# Editing an antibody against an archaeal heavy-metal-associated domain

The target is a heavy-metal-associated domain-containing protein from Archaea, possibly one domain of a longer chain. The binder is an antibody Fv, with residues numbered sequentially along each chain.

Target sequence: MKNVILKVEGMHCKSCEIILKEELENISGVVNVIPNHKKDIIELNFNGSNETLNVVRALIIKEGYKI

Starting binder: VH: QVQLVQSGAEVKKPGSSVKVSCKASGYTFTHYSINWVRQAPGQGLEWMGRVNVLTGKTDYAEKFKKRVTITADKSTSTAYMELSSLRSEDTAVYYCARRNYDLNGLAYWGQGTLVTVSS VL: EIVLTQSPDFQSVTPKEKVTITCSANSAIFYLYWYQQKPDQSPKLWVHGTSKLASGVPSRFSGSGSGTDFTLTINSLEAEDAATYYCHHKYNSFWTFGGGTKVEIK

Backbone model:
Amino acid sequence: MKNVILKVEGMHCKSCEIILKEELENISGVVNVIPNHKKDIIELNFNGSNETLNVVRALIIKEGYKI
Amino acid sequence: QVQLVQSGAEVKKPGSSVKVSCKASGYTFTHYSINWVRQAPGQGLEWMGRVNVLTGKTDYAEKFKKRVTITADKSTSTAYMELSSLRSEDTAVYYCARRNYDLNGLAYWGQGTLVTVSS
Amino acid sequence: EIVLTQSPDFQSVTPKEKVTITCSANSAIFYLYWYQQKPDQSPKLWVHGTSKLASGVPSRFSGSGSGTDFTLTINSLEAEDAATYYCHHKYNSFWTFGGGTKVEIK
């Protein structure tokens, strides 16, 4: 189990946080995502590899957020 | 108290369509996708697809994607699943379900809607 | 695609005895969920994250496993535990269920 904090800009509302959490937690190897739009971060708990992190980052960018 | 209340049972003829509704209450409807899962009599569970209520984006299981349409109406807090070109093997109980925020499993389920397809 | 194979399809067990249900994936997966379903009821989330019991689930239940092999155990069967149990896996945006294991009281 790894824990990583990612800087994620562009989450401006609670709905944005919750939807992003749902989509990221559907990625294989992602256990839990704790977003905080007020701090522009997400906390990621996962069992995957660096490839899992690459998939996570790609999804965040695809959804229109800036890392 | 999260609730998902589904429309009533339906009897349909082969070749027709059915549209099942799922009325959500007790939470902000746009915060969670609505998933649809069916269960034929005496059989296991099959995930059919989901709609992201905020954006309208859908994801469908390959088996159903040519015949299923899942939608959401934000103004009524209601999701819909429409299955077309019905066959007898589509006889099943259809459930809507929503994830739990912390657990990512389907923690909230509608009561189920029996759809019977017979001639 | 991931296929989940549950075993056994059913078991009839004397009260207070141990029940073991297995779920095998056709390739390695990170997590497994378990659902309990009683006749004429909607499924209930029972175990998440392979081993974490959902709220209200009695401590006689436990989940374990990794890779391709996962287990749901009832240490001492109670009458209210008679139900069908389904394993469940999510992969990206697609979810699959095992075929189910029906547990009956002997």

The site follows a target helix, where hydrophobic I18 and I19 lie among polar S15, K21, E22, E25 and N26, and continues through a loop to V31. The heavy chain covers most of the helix, and the light chain covers its end and the loop.

All structures and binding outcomes here are computed predictions, with nothing measured experimentally. Each design is made from, and compared with, the best so far, called the reference.

## Heavy-chain Y to F at position 32, light-chain K to R at position 90

For this pair, the predicted call is worse. In the reference, heavy-chain Y32 rests on target I18 and light-chain K90 on target N26. Both edits are conservative, yet the variant has no reliable pose, and neither can be singled out.

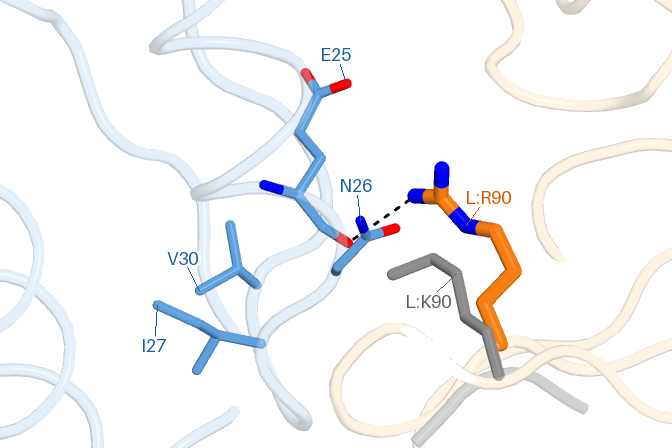
Light-chain K to R at position 90 near target E25, N26, I27 and V30, with the old side chain gray, the new orange and the target blue. Here and below, any dashes link polar atoms that lie close in one sampled model; the text counts only contacts that most of the models share.

## Heavy-chain Y to V at position 101, light-chain Y to K at position 91

This form of the binder is predicted to grip the target less tightly. Heavy-chain Y101 lies against target I18 and K21, and light-chain Y91 against target S28. No dependable pose remains, perhaps because neither replacement offers a ring's broad surface.

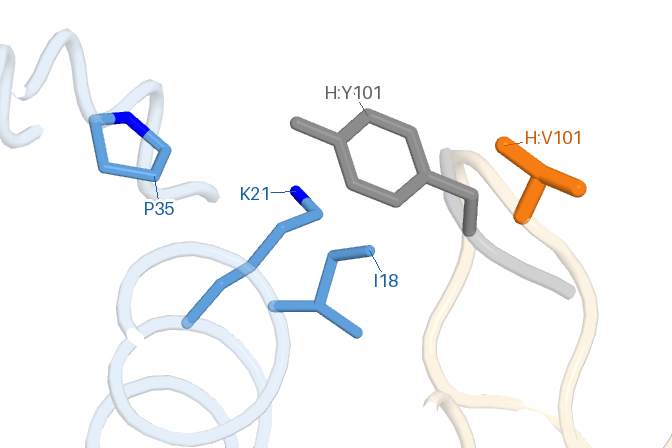
Heavy-chain Y to V at position 101, with target I18, K21 and P35.

## Heavy-chain S to R at position 33, heavy-chain Y to W at position 101

The modelled interaction between the target and this variant suffers. Heavy-chain S33 hydrogen-bonds to target E22 through both backbone and side chain. Arginine could in principle pair with glutamate, but both edits add bulk, which may explain why the binder cannot be placed with confidence.

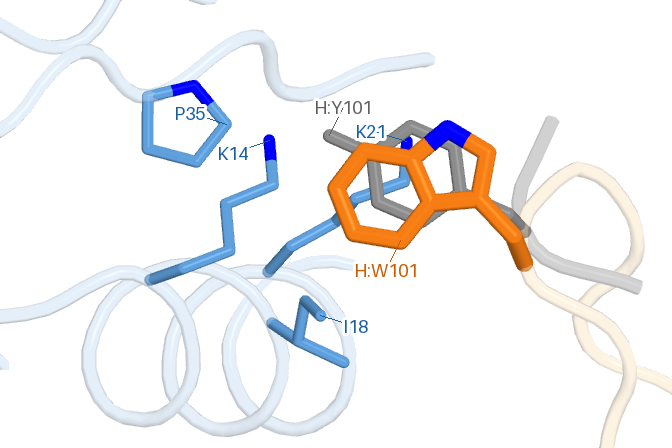
Heavy-chain Y to W at position 101, with target K14, I18, K21 and P35.

## Heavy-chain S to D at position 33, light-chain F to I at position 30

Under these edits, interaction with the target is expected to be disfavoured. Aspartate would put a negative charge beside target E22, while isoleucine removes the ring lying on target S28, G29 and N47. The pose is uncertain, and either edit could be responsible.

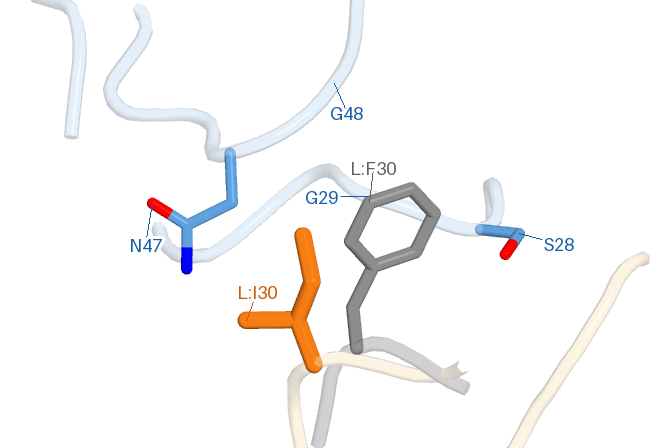
Light-chain F to I at position 30, overlaid on the earlier pose, with target S28, G29, N47 and G48.

## Heavy-chain Y to K at position 101, light-chain Y to W at position 31

Predicted affinity after these edits is reduced. Lysine would bring like charge toward target K21, and tryptophan enlarges the ring that meets target V31. Without a trustworthy pose, both explanations remain guesses.

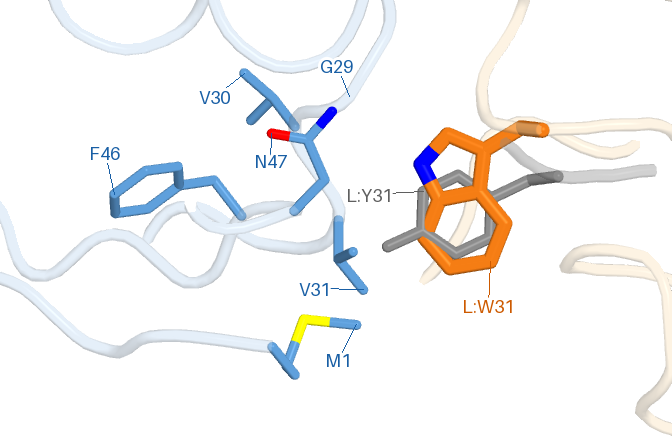
Light-chain Y to W at position 31, with target M1, G29, V30, V31, F46 and N47.

## Heavy-chain Y to S at position 32

What this edit does to predicted binding is weaken it. No convincing pose emerges. Serine is small and polar, so it probably cannot cover target I18 as tyrosine does.

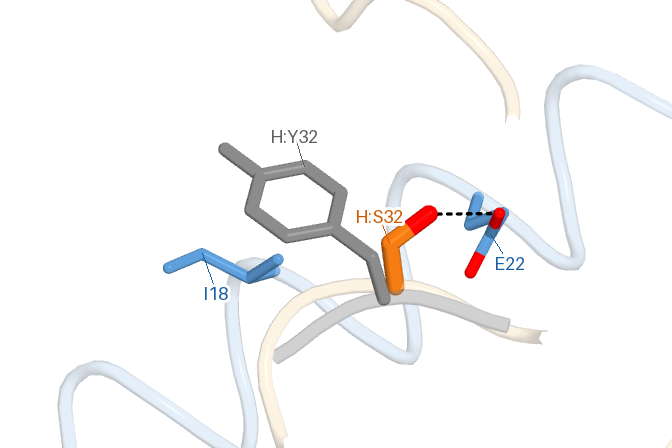
Heavy-chain Y to S at position 32, with target I18 and E22.

## Heavy-chain Y to F at position 32, light-chain S to D at position 93

The computed call on this pair is worse. Light-chain S93 has no stable target contact to lose, although aspartate adds charge near an acidic helix. The pose is unresolved, and the edit at the I18 contact may equally be responsible.

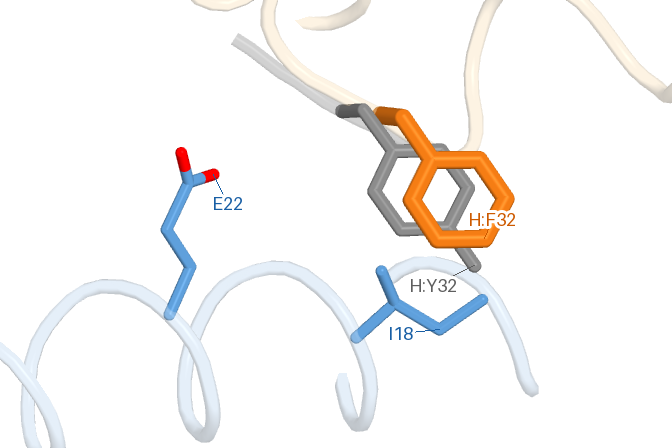
Heavy-chain Y to F at position 32, with target I18 and E22.

## Heavy-chain Y to F at position 32

This form is predicted to hold the target less tightly. Removing the hydroxyl alone leaves no reliable pose, so it could account for both earlier pairs containing this edit. The contact with target I18 does not explain why, since phenylalanine keeps the ring.

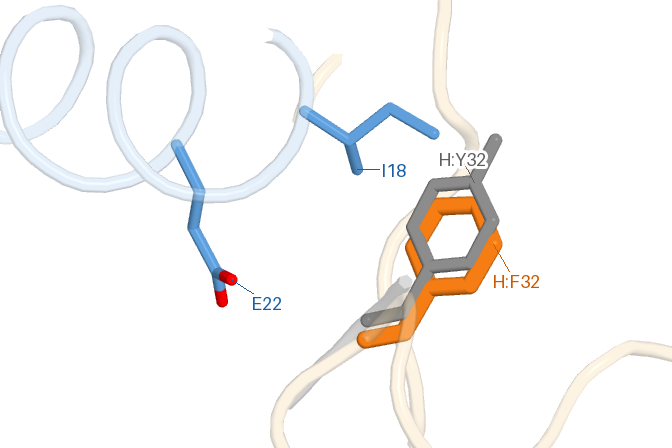
The lone heavy-chain Y to F edit at position 32, with target I18 and E22.

## Heavy-chain H to D at position 31, light-chain S to A at position 93

The predicted interaction with the target benefits. Heavy-chain D31 keeps histidine's hydrogen bond to target S15 and its packing on S15 and I18. Light-chain A93 now brushes target N26, and heavy-chain N52 gains a hydrogen bond to target E23. The credit cannot be divided, and both edits enter the reference.

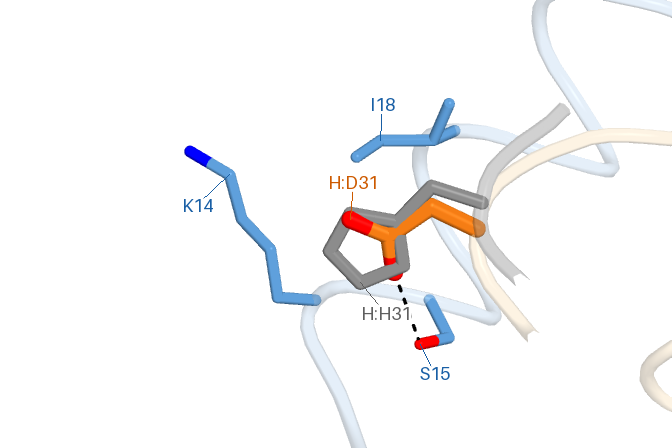
Heavy-chain H to D at position 31, with target K14, S15 and I18.

## Heavy-chain R to V at position 99

Under this edit, modelled interaction is strongly disfavoured. Heavy-chain R99 lies against target E22 and forms a salt bridge with E25, despite the like charge of nearby K21. Valine has neither the reach nor the charge, which probably explains why no credible pose survives.

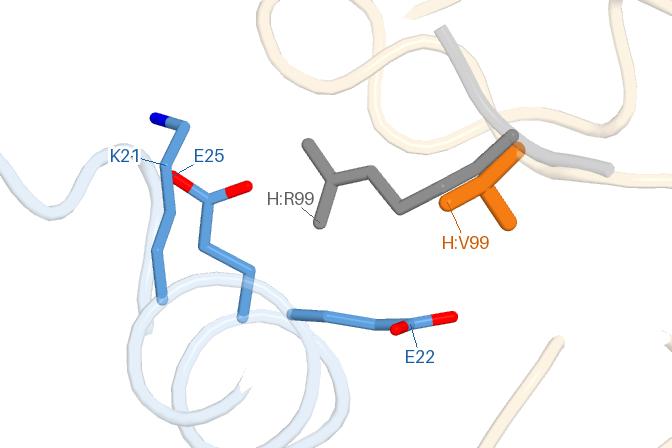
Heavy-chain R to V at position 99, overlaid on the earlier pose, with target K21, E22 and E25.

## Light-chain N to G at position 92

Predicted affinity after this edit is improved. Asparagine only grazes target N26, whereas glycine lightly touches the stretch from E25 to S28. The pose shifts and light-chain A93 settles against N26, while heavy-chain N52, L54 and N104 lose packing on target I19, S15 and E25, respectively. Dropping the side chain may let the loop sit closer. This design becomes the reference.

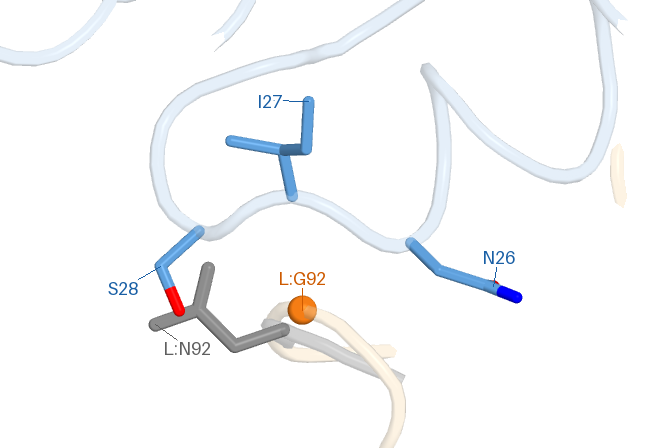
Light-chain N to G at position 92, with the old binder overlaid on the new pose beside target N26, I27 and S28.

## Light-chain G to R at position 92, light-chain A to N at position 93

Together these edits weaken predicted binding. The backbone hydrogen bond to target N26 passes from light-chain position 93 to 92, and N93 makes no lasting contact. R92 also approaches the like-charged target K62. The shifted pose adds heavy-chain contacts with target S15 and I19, but light-chain K90 loses its hydrogen bond to the backbone of target E25.

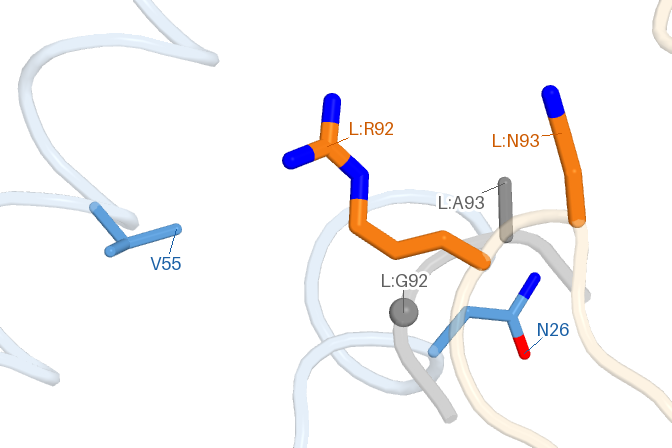
Light-chain G to R at position 92 and A to N at position 93, with the old binder overlaid on the new pose beside target N26 and V55.

## Heavy-chain T to M at position 30, light-chain F to M at position 30

Here the predicted call is much worse. Heavy-chain T30 only skims target I19, while light-chain F30 now lies on target M1, V31 and N47. Flexible methionine may replace that ring poorly, but the pose is uncertain and the edits are not separated.

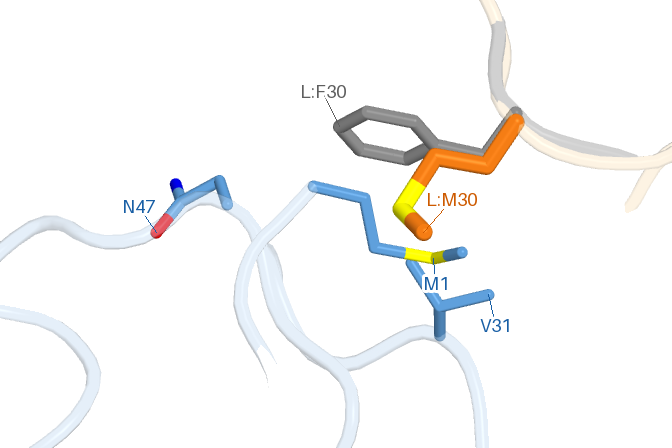
Light-chain F to M at position 30, overlaid on the earlier pose, with target M1, V31 and N47.

## Light-chain A to G at position 93

The glycine form is predicted to grip the target far less tightly. The backbone hydrogen bond to target N26 stays, but packing on N26 disappears, and a new contact between light-chain F30 and target G29 does not compensate. Alanine's methyl group probably matters, and consecutive glycines may also loosen the loop.

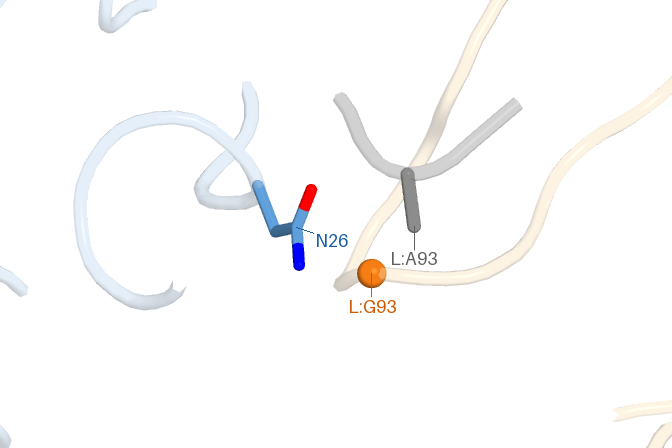
Light-chain A to G at position 93, with target N26.

## Heavy-chain L to H at position 54, heavy-chain T to F at position 55

The modelled interaction benefits greatly. Histidine keeps leucine's contact with target I19. Where threonine has no consistent contact, phenylalanine lies across target I19, E23 and E63, plausibly covering the isoleucine and the glutamates' carbon stems. Neither edit is tested alone, and both join the reference.

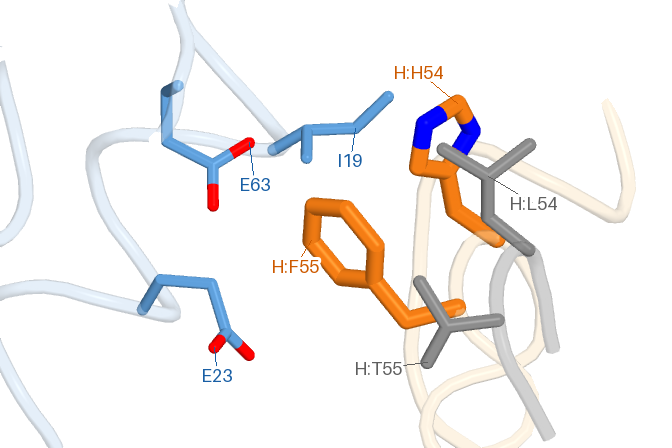
Heavy-chain L to H at position 54 and T to F at position 55, with target I19, E23 and E63.

## Heavy-chain D to T at position 31, heavy-chain F to K at position 55

Under this pair, interaction is expected to be strongly disfavoured. Threonine touches target S15 and I19 but loses the S15 hydrogen bond and the I18 contact. Lysine gains a salt bridge with target E63 while giving up the ring's packing. An exposed charge pair apparently cannot repay these combined losses.

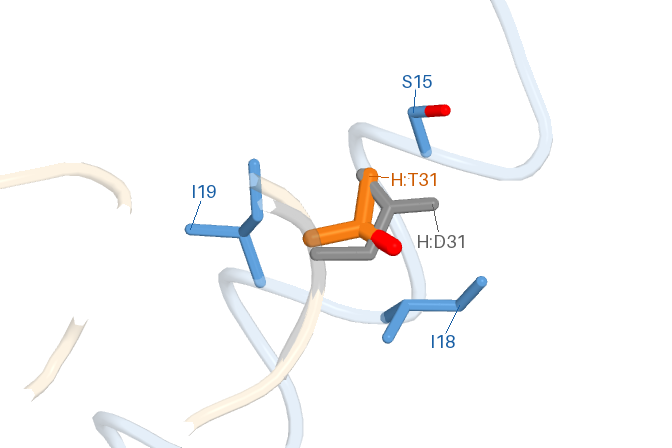
Heavy-chain D to T at position 31, with target S15, I18 and I19.

## Heavy-chain D to I at position 31, light-chain Y to P at position 91

Computed affinity after these edits is sharply reduced. Isoleucine meets target I18 and I19 but cannot hydrogen-bond to S15, and proline loses tyrosine's contact with target S28. Heavy-chain S33 loses its backbone bond to target E22, and heavy-chain N104 switches its hydrogen bond from target E25 to K21. A new salt bridge between heavy-chain K57 and target E23 seems insufficient to offset this.

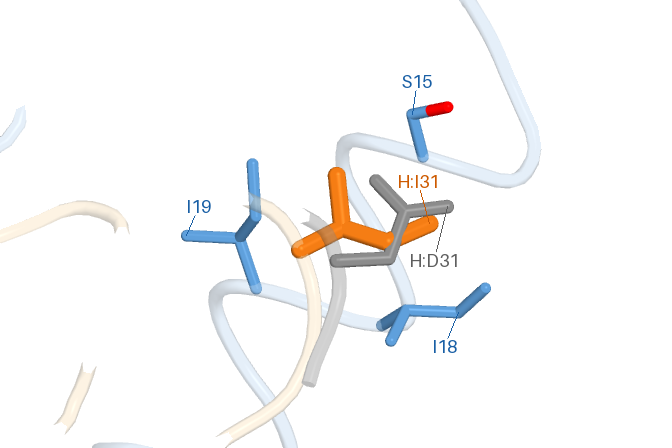
Heavy-chain D to I at position 31, with target S15, I18 and I19.

## Heavy-chain Y to L at position 32, heavy-chain R to H at position 50

These edits leave predicted binding about as it is. Leucine keeps the contact with target I18 and adds E22, so a ring is not essential in this setting. Histidine retains arginine's light touch on target N26 but not on E22. Light-chain K90 gains a hydrogen bond to N26, while heavy-chain N104 loses its bonds to target E25 and N32. The reference stays unchanged.

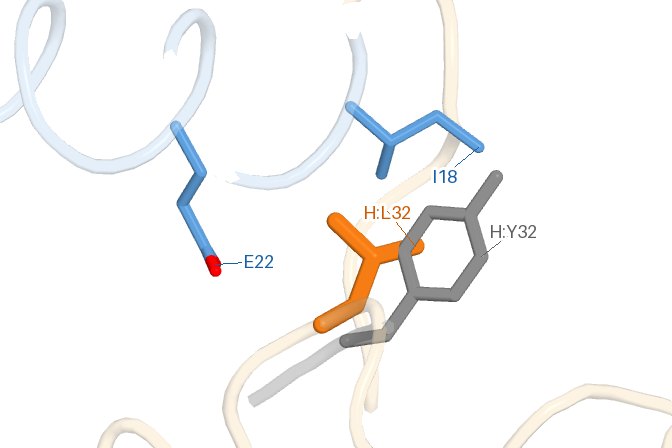
Heavy-chain Y to L at position 32, with target I18 and E22.

## The best design and what the target wants

The best design carries heavy-chain H to D at position 31, L to H at position 54 and T to F at position 55, plus light-chain N to G at position 92 and S to A at position 93. It is predicted to bind far better than the starting binder, with a confidently modelled interface.

Final binder: VH: QVQLVQSGAEVKKPGSSVKVSCKASGYTFTDYSINWVRQAPGQGLEWMGRVNVHFGKTDYAEKFKKRVTITADKSTSTAYMELSSLRSEDTAVYYCARRNYDLNGLAYWGQGTLVTVSS VL: EIVLTQSPDFQSVTPKEKVTITCSANSAIFYLYWYQQKPDQSPKLWVHGTSKLASGVPSRFSGSGSGTDFTLTINSLEAEDAATYYCHHKYGAFWTFGGGTKVEIK

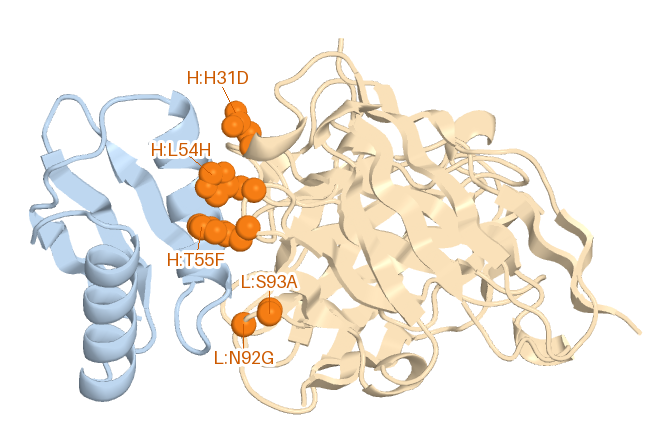
The whole final complex, with the target pale blue, the binder pale orange and side chains that differ from the start as orange spheres.

On the heavy chain, the predictions favor covering target I18 with Y32 and Y101, and I19 with H54 and F55, whose ring also reaches E23 and E63. Around this packing they favor polar partners: D31 for target S15, small S33 for E22, and long, positive R99 for E25.

On the light chain, they favor glycine at 92 and alanine at 93, letting the loop fit against target N26 while K90 bonds to the backbone of E25. Aromatic F30, Y31 and Y91 cover target M1, V31 and S28, although their edits are only tested in pairs.

The clearest edits to avoid are valine at heavy-chain 99, serine or phenylalanine at heavy-chain 32, and glycine at light-chain 93. Paired edits also caution against losing the hydrogen bond to target S15 or trading the ring at heavy-chain 55 for a charge.